Side-chain replacements in a nanobody against a DUF4242 domain-containing protein

The target, a DUF4242 domain-containing protein from Bacillales or one domain of it, had the sequence MPIYYFTFDAIPFSDNPEKKDCAGAYVCCWVDSIDVNFALAKAKGYMNSEGWEVIKVEEQFIATREQYEDDPENEDALECYDEAVSEGESAIFYIWPYDD

The starting binder, a nanobody (VHH), had the sequence ELQLVESGGGLVQAGGSLTVSCAASGFTFSSYAMGWSRQAPGKERELVAGILPPGFTFYADTVKGRFTISRDNAKNTLYLQMNSLKPEDTAMYYCARLPSWSPKNRDGAFYWGQGTQVTVSG

The site centered on target strand residues F93, Y94, I95 and W96, together with Y26, and was bordered by acidic residues. The binder's CDR3 formed backbone hydrogen bonds with target F93 and I95, while CDR1, CDR2 and the framework covered the aromatic side chains. Numbering is sequential along each chain and follows no antibody scheme. All structures and binding effects described here were computed, not measured.

The first design combined F56Y, F58Y and S102Y, and its predicted affinity was far lower than that of the starting binder, which remained the incumbent, or best design so far. Binder F56 had contacted target T7, Y26, E58 and E59, F58 had lain against Y26 and W96, and S102 had grazed A91. Burying new hydroxyl groups may have been costly, but no reliable pose emerged to show this.

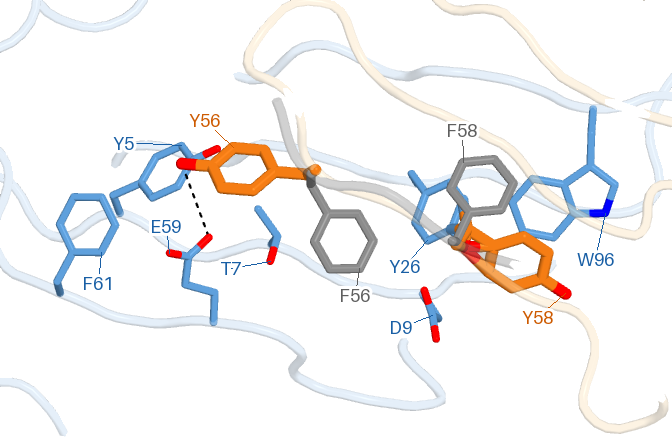
F56Y and F58Y near target Y26, E59 and W96, with old side chains in gray, new ones in orange and target residues in blue. Throughout, dashed lines are the polar contacts of just the one model drawn; some don't hold up in repeat predictions, and the text doesn't count them.

Versus the incumbent, the design with S30M, P53L and F58Y was predicted to be a far weaker binder. Originally, binder P53 rested on target Y94, F58 covered Y26 and W96, and S30 scarcely reached E73. The new complex could not be modelled with confidence, leaving the cause open.

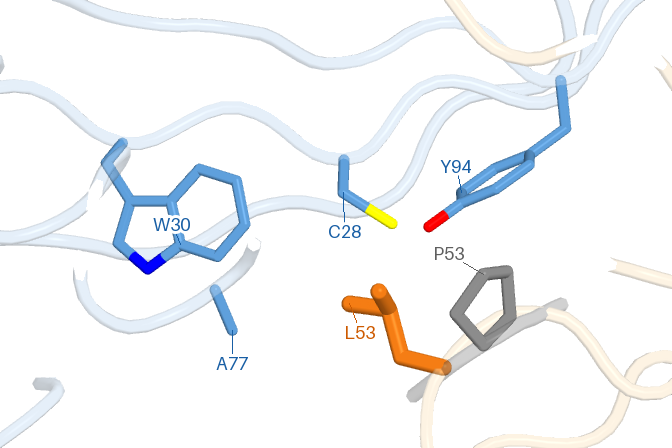
P53L among target C28, W30, A77 and Y94.

For A33K, the computed binding verdict was strongly unfavorable. Binder A33 had sat against the ring of target Y94. The lysine variant had no dependable pose, but a long, charged side chain plausibly did not fit where a methyl group had.

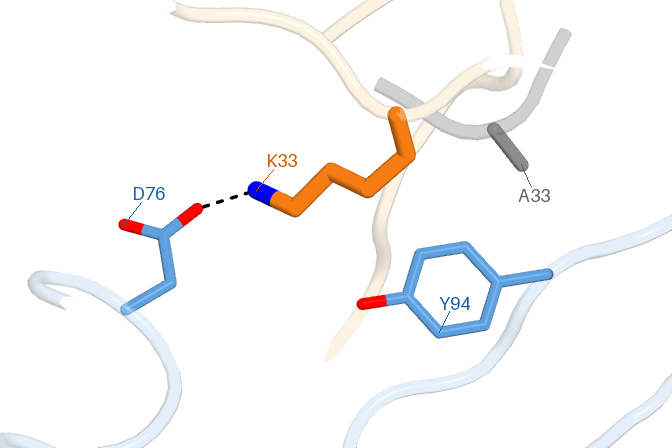
A33K beside target D76 and Y94.

With F58Y, S100G and P103R, predicted affinity was lower than the incumbent's. Binder F58 had contacted target Y26 and W96, S100 had met Y94, and P103 had only skimmed Y46, E50 and A91. The variant's placement was too uncertain to explain the loss.

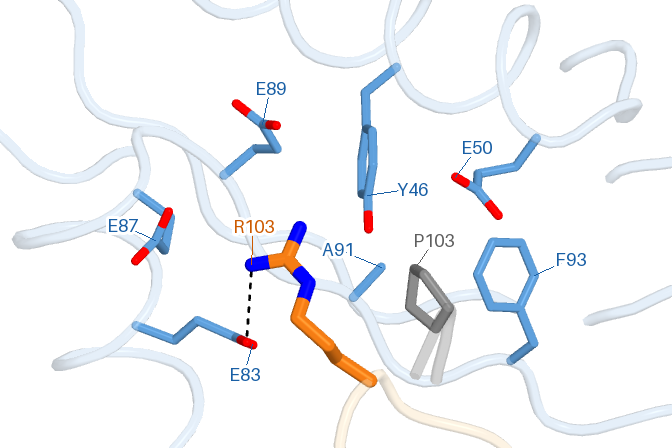
P103R near target Y46, E50, E83, E89 and A91.

Against the incumbent, P99G was predicted to give a far stronger binder, and it was carried forward. Glycine gave up proline's packing against target I95 but kept the backbone hydrogen bond to it. Elsewhere, binder R45 gained a backbone hydrogen bond with target D100, and binder L98 and W112 reached target W96 and P97, respectively. Binder P54, F56 and F58 lost their respective contacts with target C28, T7 and W96. Removing the rigid proline ring may have let CDR3 settle more comfortably along the target strand.

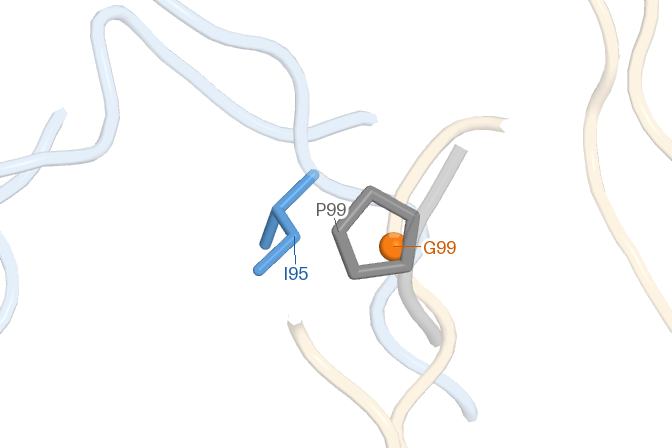
P99G next to target I95.

The computed verdict on L98G was neutral, and the incumbent was retained. Binder L98 had leaned on target W96, whereas glycine only brushed I95 and W96. Binder A33, P54 and F56 picked up contacts with target W96, C28 and T7, respectively, perhaps offsetting the missing side chain.

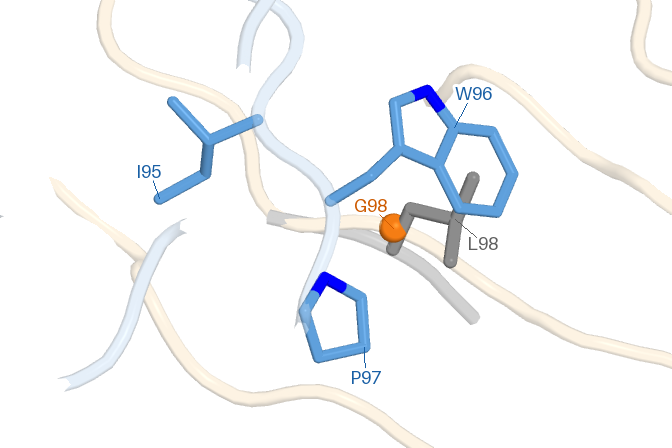
L98G alongside target I95, W96 and P97.

The design with L98M, S100L and W101I had higher predicted affinity and became the incumbent. Binder M98 and L100 kept their predecessors' partners, target W96 and Y94. Binder I101 preserved the backbone hydrogen bond with target F93, but its side chain lay against E18 and I95 instead of F93. Binder F56 also regained target T7. Leucine may cover a tyrosine ring better than serine does, although no single replacement could be credited.

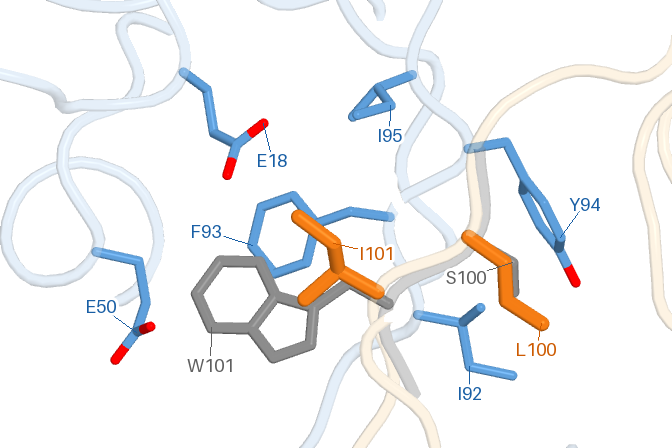
W101I and S100L with target E18, F93, Y94 and I95.

Relative to this incumbent, the M34L, P53F and I101M design was expected to bind far more weakly. Binder residue 34 remained at the fringe of target W96. Binder F53 left target Y94 for E73, N74 and A77, and M101 exchanged packing against E18 and I95 for F93. A salt bridge between binder R106 and target E18 also disappeared. Directing a bulky ring toward mostly polar residues may have contributed.

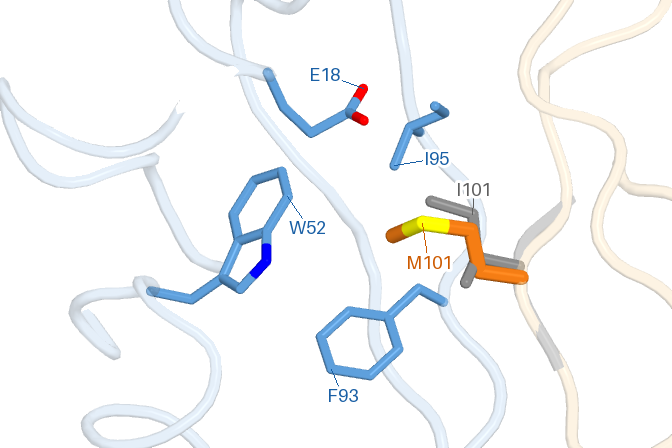
I101M among target E18, W52, F93 and I95.

For P54L, the predicted effect on binding was favorable, and the replacement was kept. Proline had touched target C28, whereas leucine reached target Y5, W30 and A77. Its branched aliphatic side chain probably filled this largely nonpolar patch better than the compact proline ring.

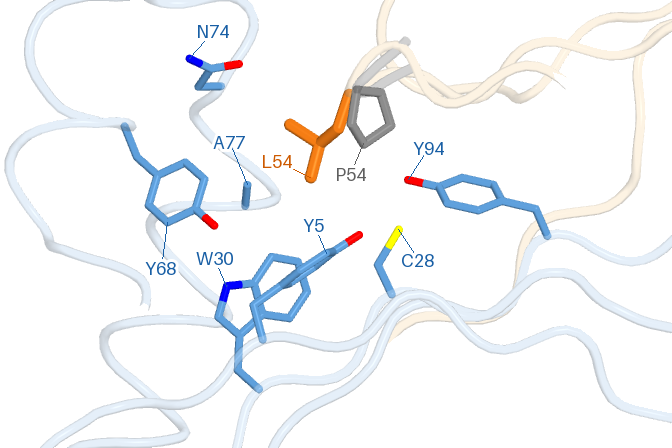
P54L near target Y5, C28, W30 and A77.

With L54W, F58R and F110H, modelled affinity fell far below the incumbent's. Binder W54 lay on target Y26 and Y94, abandoning the patch that leucine had occupied. Binder R58 kept target W96 but lost Y26, and H110 lost W96 while gaining a hydrogen bond to the backbone of D21. The loss of nonpolar packing at several places probably outweighed that bond.

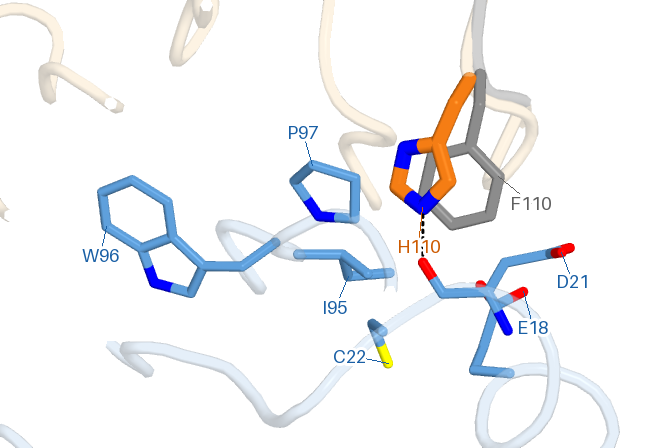
F110H by target D21, I95, W96 and P97, with the old binder superposed on the new pose.

Compared with the incumbent, the reversion G99P was predicted to be the weaker binder. Proline retained the backbone hydrogen bond with target I95 and again packed against it, while binder A33 lost target W96. Glycine was thus preferred in a second background, suggesting that backbone freedom mattered more here than side-chain contact.

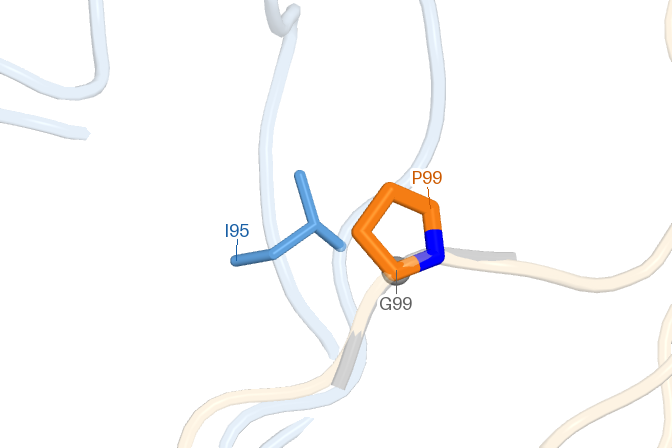
G99P next to target I95.

In the case of L100I, the computed verdict was neutral, and leucine stayed. Isoleucine maintained the contact with target Y94 and added I92. Either isomer apparently covered the tyrosine adequately, and the wider contact brought no evident benefit.

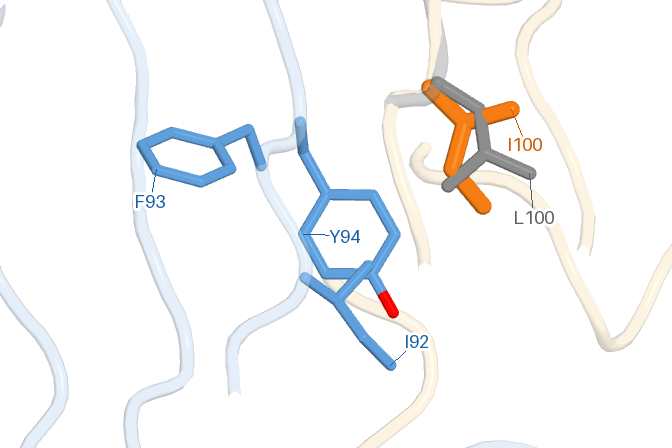
L100I alongside target I92, F93 and Y94.

The predicted affinity of the I101F design was about the same as that of the incumbent, which was kept. Phenylalanine preserved the contacts with target E18 and I95 and the backbone hydrogen bond with F93, and also packed against F93. The position seemed to accept an aromatic or a branched hydrophobic side chain equally.

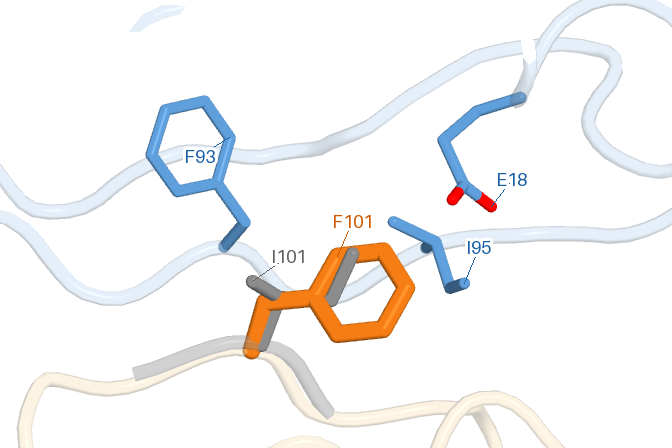
I101F among target E18, F93 and I95.

Versus the incumbent, A33I gave a weaker binder in the predictions. Alanine had touched both target Y94 and W96, but isoleucine touched only Y94, and binder F58 also lost W96. The added bulk may have held the binder away from the tryptophan, so a hydrophobic side chain was no remedy for limited space.

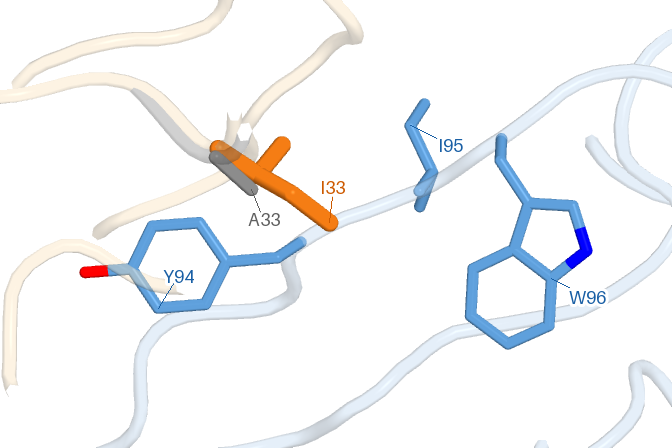
A33I facing target Y94, I95 and W96.

For M98S, the predicted effect was neutral, and methionine was retained. Serine still contacted target W96 and also met Y94, although binder A33 lost W96. Together with the earlier glycine result, this suggested that binder position 98 did not need a large side chain.

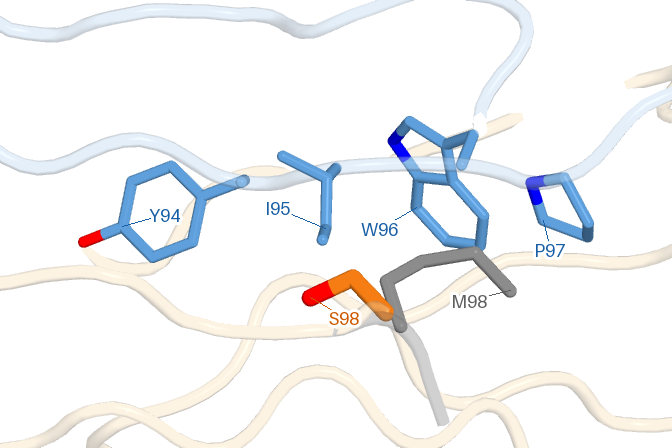
M98S near target Y94, I95, W96 and P97.

The design carrying G99W, S102I and G108L had far lower computed affinity than the incumbent. Binder W99 kept the backbone hydrogen bond with target I95 and added packing against D21 and I95. Binder residue 102 stayed on target I92, and residue 108 shifted its glancing contact from I95 to E18. The hydrogen bond from binder S31 to target D76 was lost. Losing glycine at binder position 99 was a plausible cause, given the proline results, but the tryptophan was not tested alone.

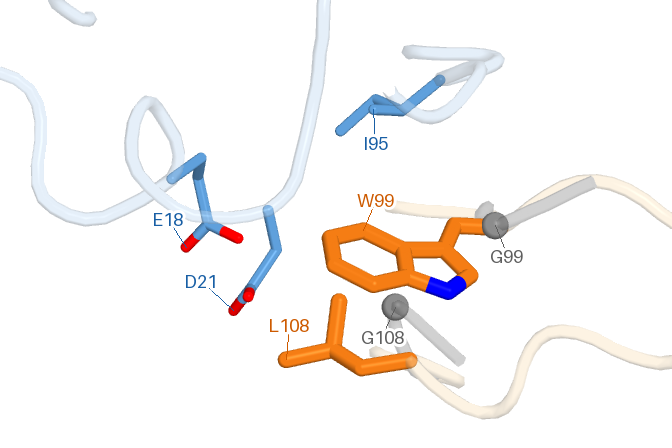
G99W and G108L with target E18, D21 and I95.

Set against the incumbent, the L52Y, F58V and K104H design was predicted to bind far more weakly. Binder Y52 contacted target Y26 and Y94 as leucine had, but V58 made no consistent contact where phenylalanine had spanned Y26 and W96. Binder H104 stayed against target E79 without lysine's salt bridge, as expected of a mostly uncharged side chain. Both the aromatic and the electrostatic loss could have contributed.

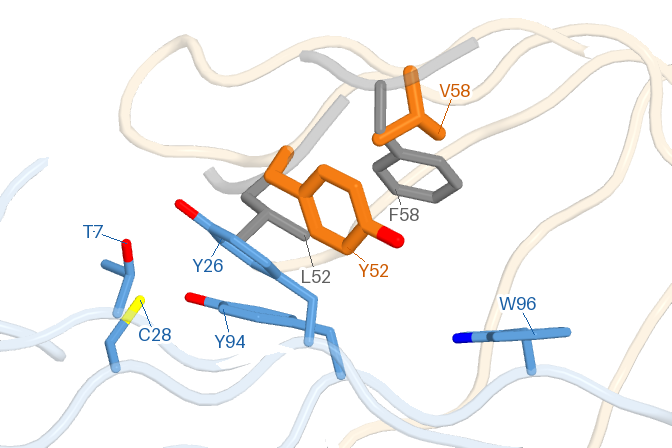
L52Y and F58V facing target Y26, Y94 and W96.

For I101F, P103R and G108L together, the computed verdict was neutral, and none was adopted. Binder P103 had simply rested on target E83, whereas arginine formed salt bridges with E83 and E89 and hydrogen bonds to Y46 and the E89 backbone. Binder F101 traded target E18 for packing against W52 and F93, and L108 closed onto I95. The added contacts did not explain the unchanged outcome, although the cost of stripping water from charged groups can cancel the benefit of pairing them.

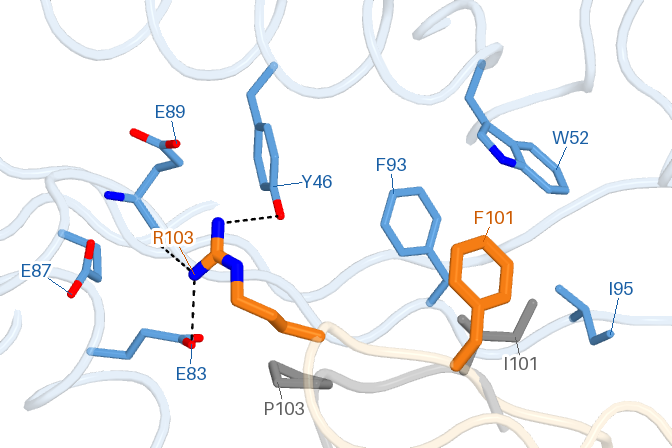
I101F and P103R near target Y46, W52, E83, E89 and F93.

With A33T, predicted affinity was lower than the incumbent's. Threonine kept the contact with target Y94 but lost W96, as isoleucine had. Charged, nonpolar and polar replacements had now all fared worse than alanine, which pointed to size as the likely constraint.

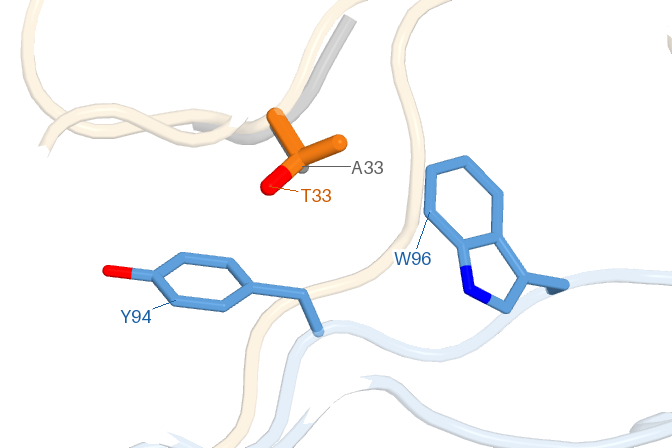
A33T facing target Y94 and W96.

The best design overall carried P54L, L98M, P99G, S100L and W101I. It was predicted to bind far more strongly than the starting nanobody, and its interface was modelled with confidence.

Its sequence was ELQLVESGGGLVQAGGSLTVSCAASGFTFSSYAMGWSRQAPGKERELVAGILPLGFTFYADTVKGRFTISRDNAKNTLYLQMNSLKPEDTAMYYCARMGLISPKNRDGAFYWGQGTQVTVSG

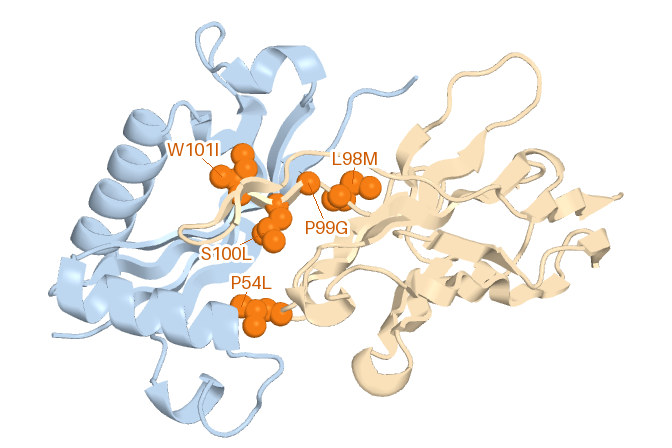
The final complex, with the target in pale blue, the binder in pale orange and side chains that differ from the start as orange spheres.

Taken together, the predictions favored a binder that paired its CDR3 backbone with target F93 and I95 and covered the neighboring aromatic surface with nonpolar side chains. The clearest preferences in the binder were glycine at 99, a small alanine at 33 against target Y94 and W96, and leucine at 54 against target Y5, W30 and A77. Binder position 100 accepted leucine or isoleucine, 101 accepted isoleucine or phenylalanine, and 98 tolerated small residues. Around them, binder L52, P53, F56, F58 and F110 supplied further packing, while binder S31, R45 and K104 made polar contacts with target D76, D100 and E79, respectively.

The predictions disfavored enlarging binder residue 33 or restoring proline at 99, and extra contacts alone did not ensure a gain. Every design that altered binder P53 or F58 also fared worse, so retaining both appeared prudent, although those replacements were only ever made alongside others.